The starting design is a 68-residue minibinder that lays an N-terminal strand and its third helix against the Ras-binding domain of mouse phosphatidylinositol 3-kinase C2 domain-containing subunit gamma.

Target sequence: DTKFRVKISIDNSAQLLLLMPHANYLVKDLIAEILLLCANEPLSPKEYLLSVCGSEEFLQMDHSLGSHKIFQKNKSVIQLHLQKNRD

Starting design: SNLRIPASLIIRDLPDGTYRDRVLRSIIRANPEIAAILARAEATDDPKEMDRLIERFMDRLEAFLAAQ

Binder R4 forms a backbone hydrogen bond with target L16, while binder I5, I54 and F57 gather around target L18. Binder L9 and M58 rest on target M20. Helix 3 also supplies salt bridges, from D51 to target K7 and from D59 and E62 to target R5. All structures here are computed, and each outcome is a score of the predicted interface rather than a measurement. Substitutions, and residues not labelled as the target's, belong to the binder.

The first mutant, A7V/M58F, is predicted to boost binding greatly and becomes the running best. M58 lay against target R5 and M20; the phenylalanine keeps both and also reaches target L18, L19 and V77. V7, in the strand, only grazes target L18. The ring plausibly fills this largely hydrophobic patch better than a flexible methionine, but the pose shifts and neither substitution is tested alone.

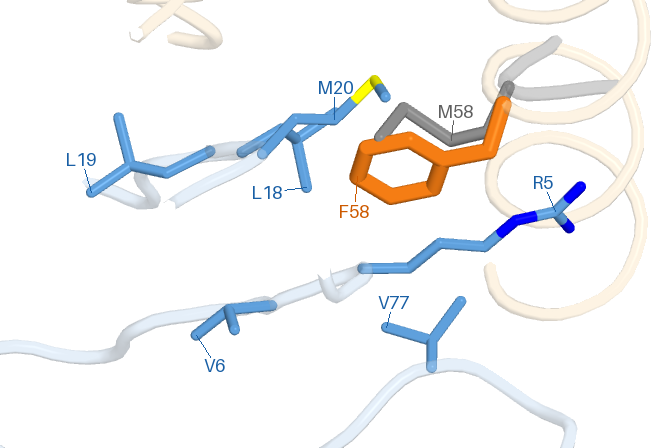
M58F beside target R5, L18, L19, M20 and V77, with the old side chain gray, the new one orange and target residues blue. Dashes in these pictures mark polar contacts in a single prediction; some don't hold up in repeat predictions, and the text doesn't count them.

L3S/I10L leaves predicted affinity about the same and is not kept. Neither loop position had a stable partner. In a shifted pose, S3 brushes target A14 and L10 meets target L19 and E33, without net benefit.

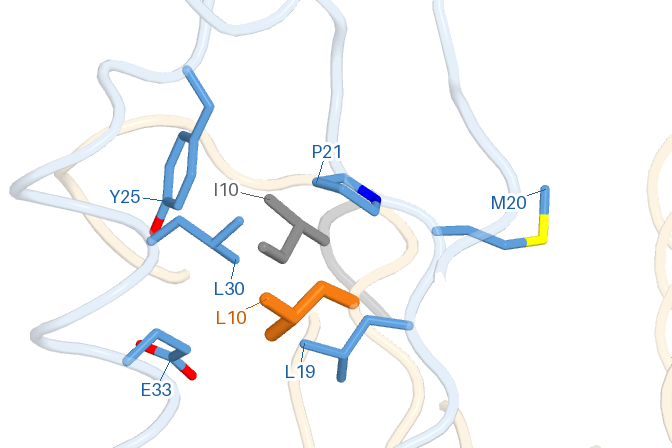
I10L among target L19, P21, Y25 and E33.

I10R/E55D also scores level with the running best. R10 finds target L37 as the pose moves, while the shorter acid at position 55 in helix 3 loses the salt bridge that E55 makes to target R5. Gain and loss may cancel.

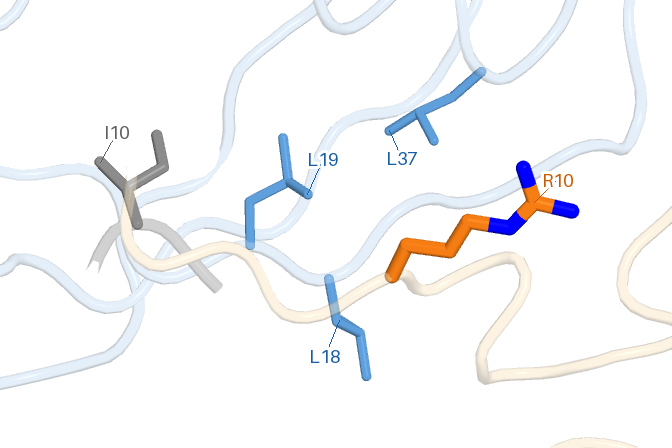
I10R with target L18, L19 and L37, the old binder overlaid on the new pose.

For I11W/F57I/F58V, the predicted effect is strongly negative. The mutant cannot be placed reliably on the target, so its contacts are unknown. Both phenylalanines had covered target L18, and smaller, branched side chains may leave that core underfilled, although the tryptophan at the previously unengaged loop position 11 could share the blame.

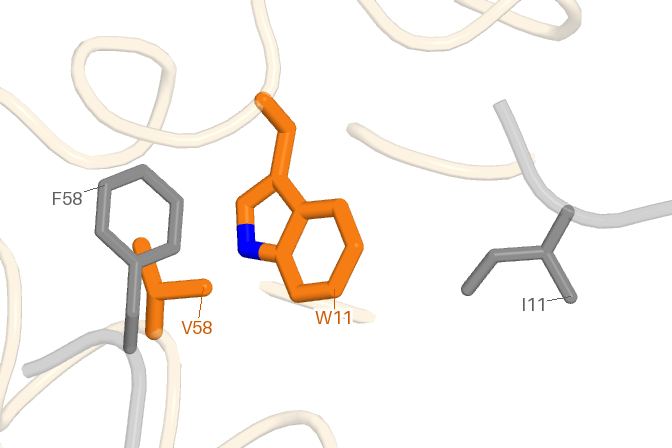
F58V and I11W, the old binder overlaid on the new pose.

With I11D, predicted affinity is slightly higher, and the substitution is carried forward. Neither isoleucine nor aspartate holds a steady contact from this loop position. V7 settles against target L18, but the contacts offer no direct explanation for the gain.

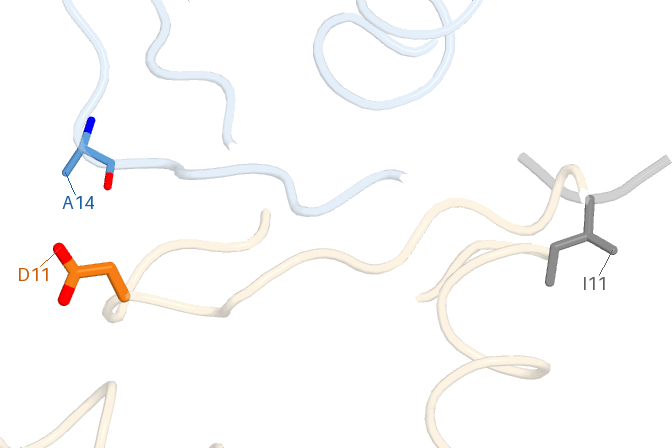
I11D with target A14, the old binder overlaid on the new pose.

L9I/E55D has a neutral predicted effect and is set aside. I9 reaches target K3 and M20, where the leucine had no lasting contact, but D55 again gives up the salt bridge to target R5. D11 and D13 also approach target D1, and repulsion between these acids may offset the added packing.

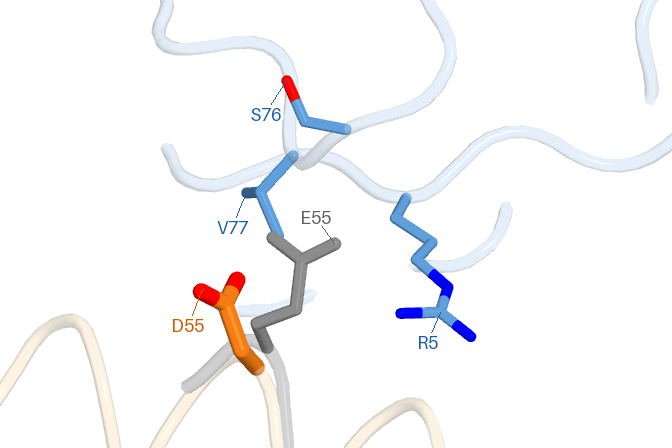
E55D beside target R5, S76 and V77.

L3W/R4I is neither superior nor inferior by the score. These loop positions, unengaged in the running best, now touch the target: W3 leans on target L16, and I4 contacts target Q15 and C38 while bonding to the backbone of target L16. V7, however, loses its hold on target L18, and the mutant is not retained.

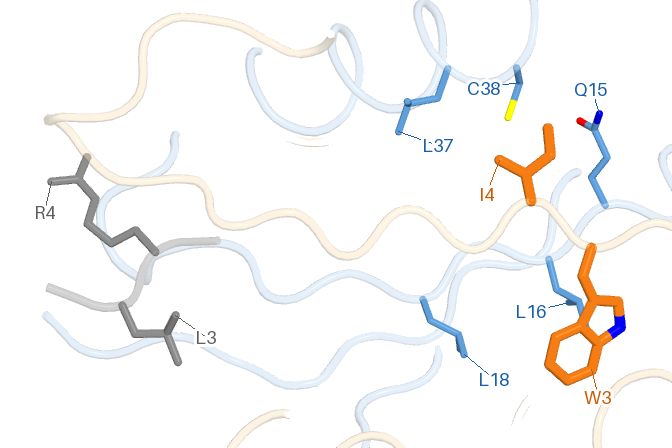
R4I and L3W near target Q15, L16 and C38, the old binder overlaid on the new pose.

L3T alone is predicted to diminish binding. The threonine only skims target A14, where the leucine had no steady partner, but the pose changes. E55 loses its salt bridge to target R5 and E62 leaves target M20, suggesting that the cost arises along helix 3, away from the substitution.

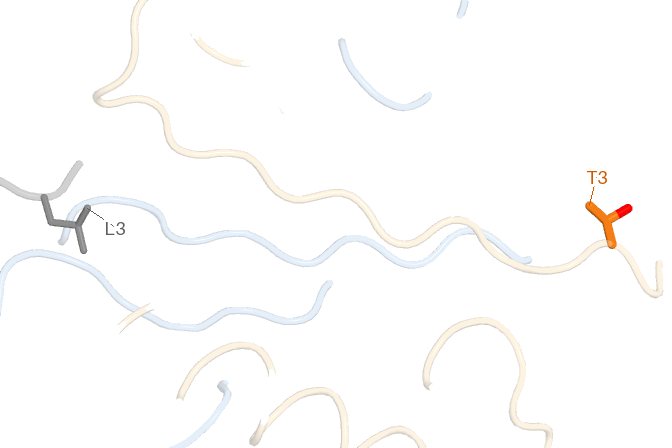
L3T, the old binder overlaid on the new pose.

Predicted affinity is lower for P6W/L38E/M50F. Unlike proline, W6 has a backbone NH, and a glancing contact with target L18 becomes packing and a backbone hydrogen bond. F50 retains the methionine's contact with target L16, while E38 in helix 2 loses a faint one with target L18. The pose shifts, separating V7 from target L18 and breaking the bridge from E55 to target R5. No single substitution can be blamed.

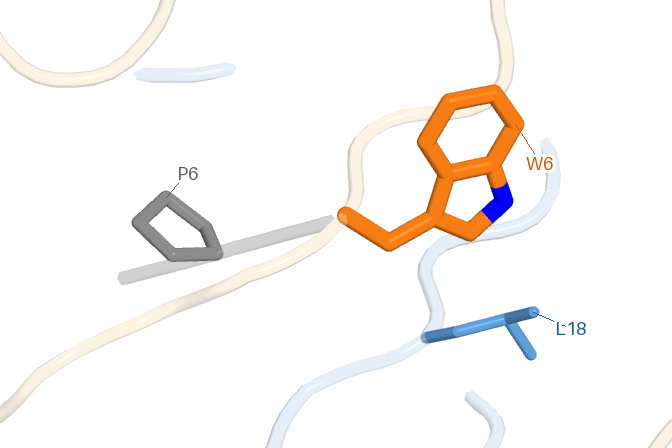
P6W beside target L18, the old binder overlaid on the new pose.

D11M/P15Y/D59Y is far inferior by the score. In the loop, M11 scarcely reaches target K3 and H22, and position 15 stays off the interface. In helix 3, the neutral Y59 cannot replace the aspartate's salt bridge to target R5, and E55 loses its own as the binder moves. Weaker charge pairing is a likely cause, though it is not isolated.

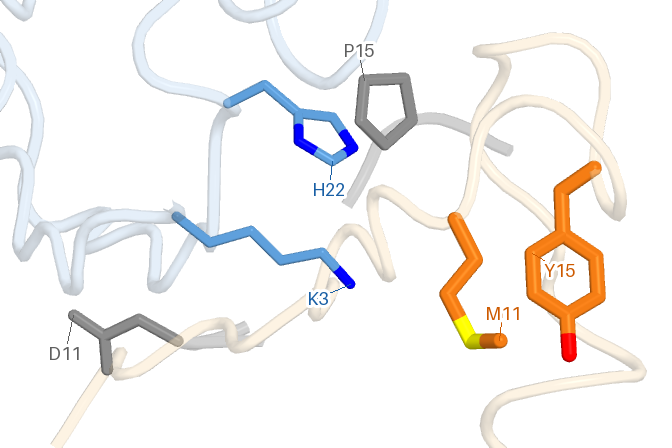
D11M and P15Y with target K3 and H22, the old binder overlaid on the new pose.

M50Q makes little difference to predicted binding and is not adopted. The polar glutamine in helix 3 touches target L16 more lightly than methionine does. New contacts elsewhere, including L3 with target A14 and P6 with target Q15, may compensate.

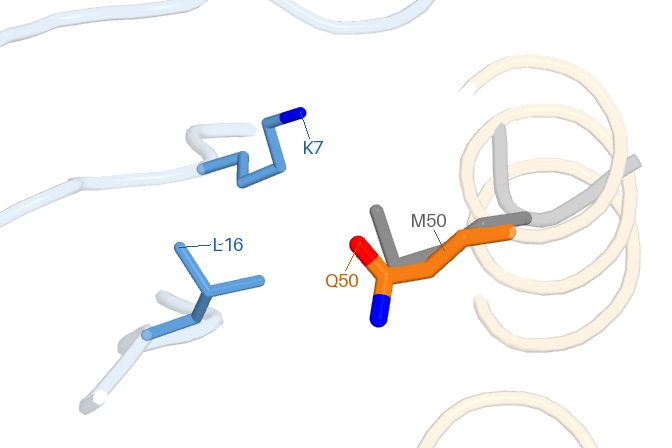
M50Q beside target K7 and L16.

I10L by itself ties with the running best, which stands. Where the isoleucine had no stable contact, the leucine merely brushes target H22. The pose shifts, and V7 trades target L18 for target M20.

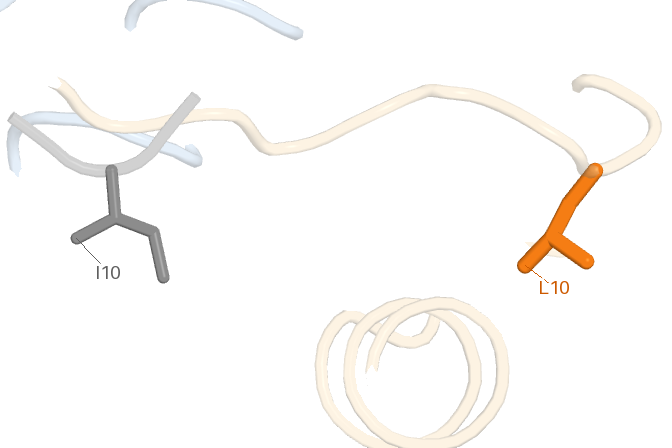
I10L, the old binder overlaid on the new pose.

P6R/I10L is predicted to boost binding, and both substitutions are carried forward. P6 had only grazed target L18. R6 forms backbone hydrogen bonds with target L16 and L18, lies against target L17 and bonds to the backbone of target L37. L10 now nestles among target L19, P21, Y25 and E33, and R12 gains a salt bridge to target D29. Since I10L alone was neutral on the same background, P6R makes the difference, at least alongside the leucine. Replacing proline probably lets the strand pair with the target's strand, which in turn may seat the loop that follows.

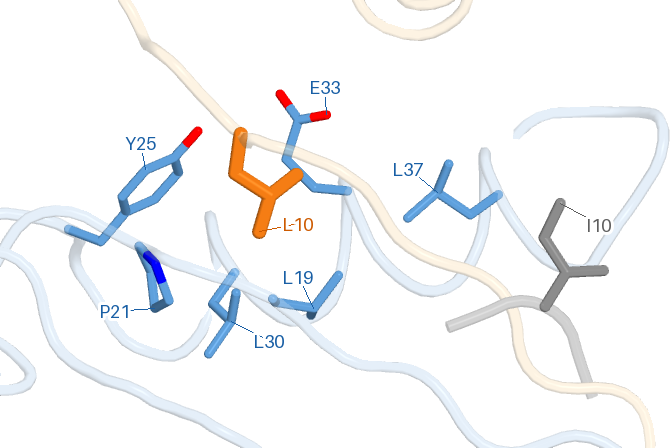
I10L among target L19, P21, Y25 and E33, the old binder overlaid on the new pose.

The predicted effect of R4P is slightly negative. In the running best, R4 makes backbone hydrogen bonds to target A14 and L16. Proline, lacking an amide hydrogen, keeps the latter but simply rests against target A14. Further along, L10 slips from target P21 and Y25 and R12 loses its bridge to target D29, which may add to the cost.

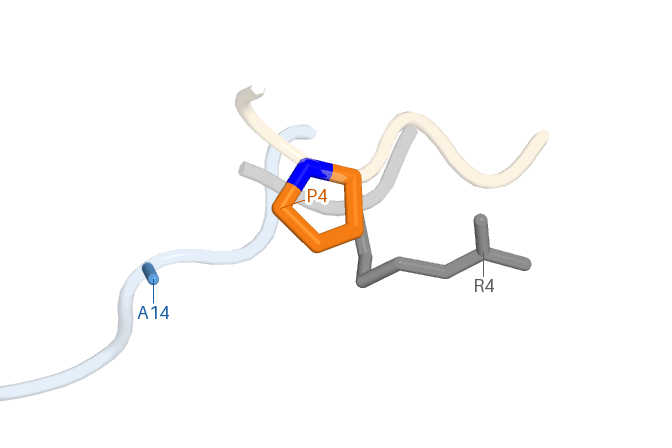
R4P beside target A14.

I5T/S8H/L10I gives lower predicted affinity. In the strand, T5 keeps target L16 but loses target L18, while H8 preserves the serine's contacts and adds target L17 and a bond to the backbone of target L37. I10 abandons the leucine's pocket for target L37 and a backbone bond with target M20. R4 also loses its backbone pairing, so the new bonds apparently fail to repay what the substitutions jointly disturb.

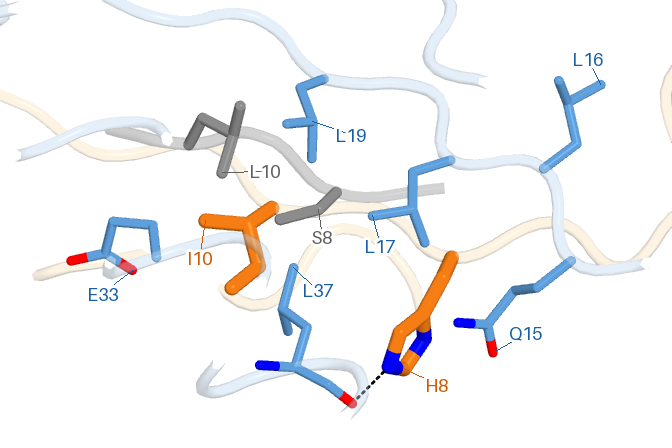
L10I and S8H with target L17, L19, E33 and L37, the old binder overlaid on the new pose.

L3T/R4P/N31S is slightly superior by the score and becomes the running best. T3 sits against target L16, which the leucine only skimmed. P4 contacts target A14 and Q15 and keeps the backbone bond to target L16, while loop position 31 remains away from the target. D51 and E55 gain hydrogen bonds to target Q79 and S76, respectively. L3T, on an earlier background, and R4P were each unfavorable alone, so their effects seem to depend on context, and a contribution from N31S cannot be excluded.

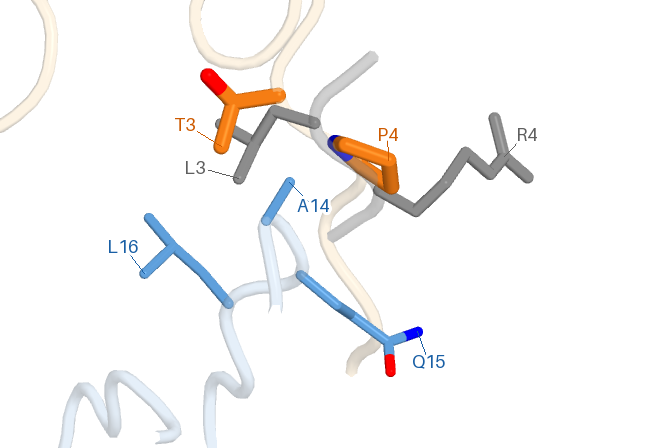
R4P and L3T beside target A14, Q15 and L16.

With D46S/M50Q, predicted affinity is essentially unchanged, and the running best stands. Loop position 46 has no steady target contact in either form, and glutamine at position 50 again loosens the contact with target L16 at little apparent cost.

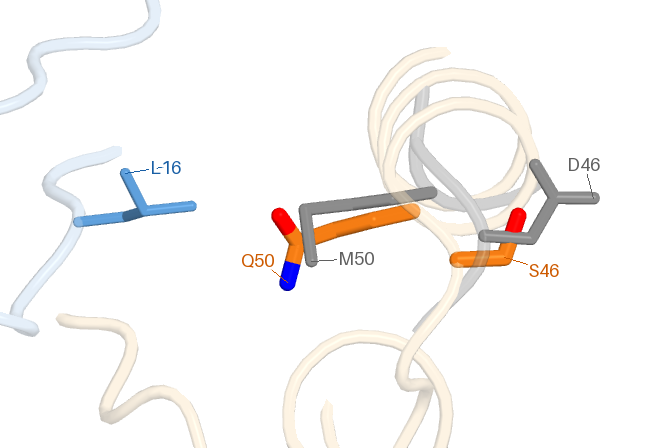
M50Q and D46S with target L16.

V23Y/E42A is likewise neutral by the score and is not kept. These positions, in helices 1 and 2, lie outside the interface before and after substitution, consistent with the lack of effect.

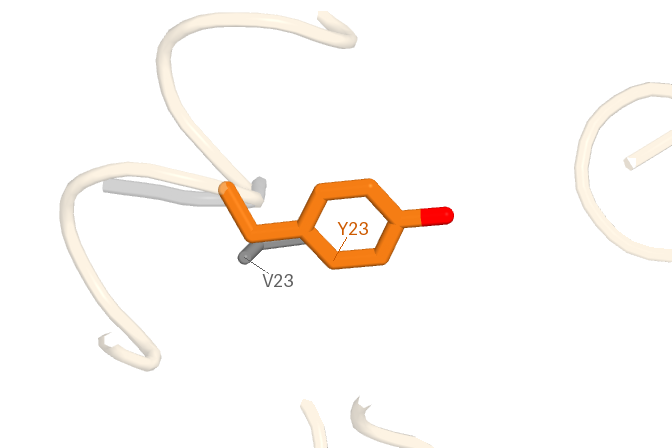
A close-up of V23Y.

R20H/E55S produces no appreciable change in predicted binding. H20 in helix 1 loses the arginine's salt bridge to target E33, and S55 loses the glutamate's hydrogen bond to target S76. Y19 may make up for this by bonding to target E33 and touching target L37.

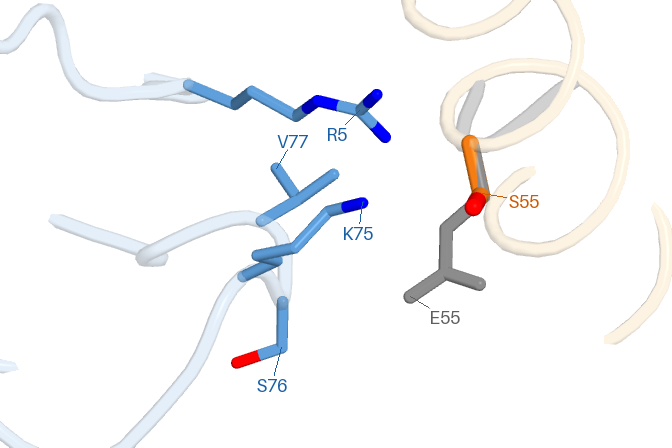
E55S beside target R5, K75, S76 and V77.

The best design overall carries L3T/R4P/P6R/A7V/I10L/I11D/N31S/M58F. It is far superior to the start by the score, and its interface is predicted with confidence.

Final design: SNTPIRVSLLDRDLPDGTYRDRVLRSIIRASPEIAAILARAEATDDPKEMDRLIERFFDRLEAFLAAQ

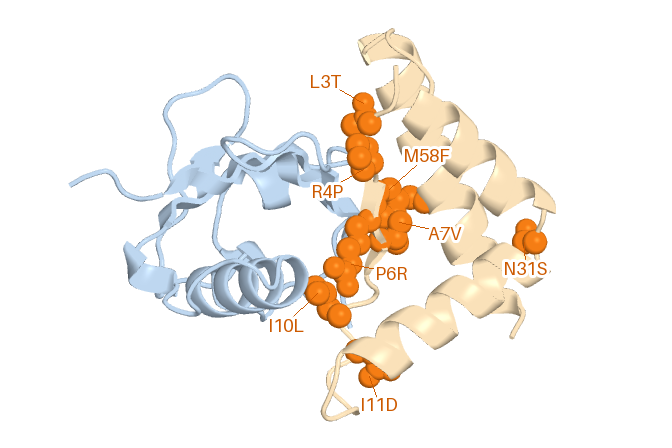
The final complex, with the target pale blue, the binder pale orange and side chains that differ from the start as orange spheres.

The predictions favor a binder that covers the hydrophobic surface around target L18, M20 and V77, using phenylalanines at positions 57 and 58 supported by the aliphatic I5, V7 and I54. Acidic residues border this core, with D59 and E62 facing target R5 and D51 facing target K7. They also favor backbone pairing from positions 4, 6 and 8 to target L16 and L18, with arginine at position 6 accompanied by a leucine at position 10 that fits among target L19, P21, Y25 and E33.

The changes to avoid, each seen only in combination with others, are shrinking the core aromatics, removing the charge at position 59, and making position 5 polar while displacing L10. Positions 50 and 55 appear more tolerant. Added contacts at the periphery often bring no predicted gain, and N-terminal substitutions are best judged together with their neighbors, since they can move the whole binder.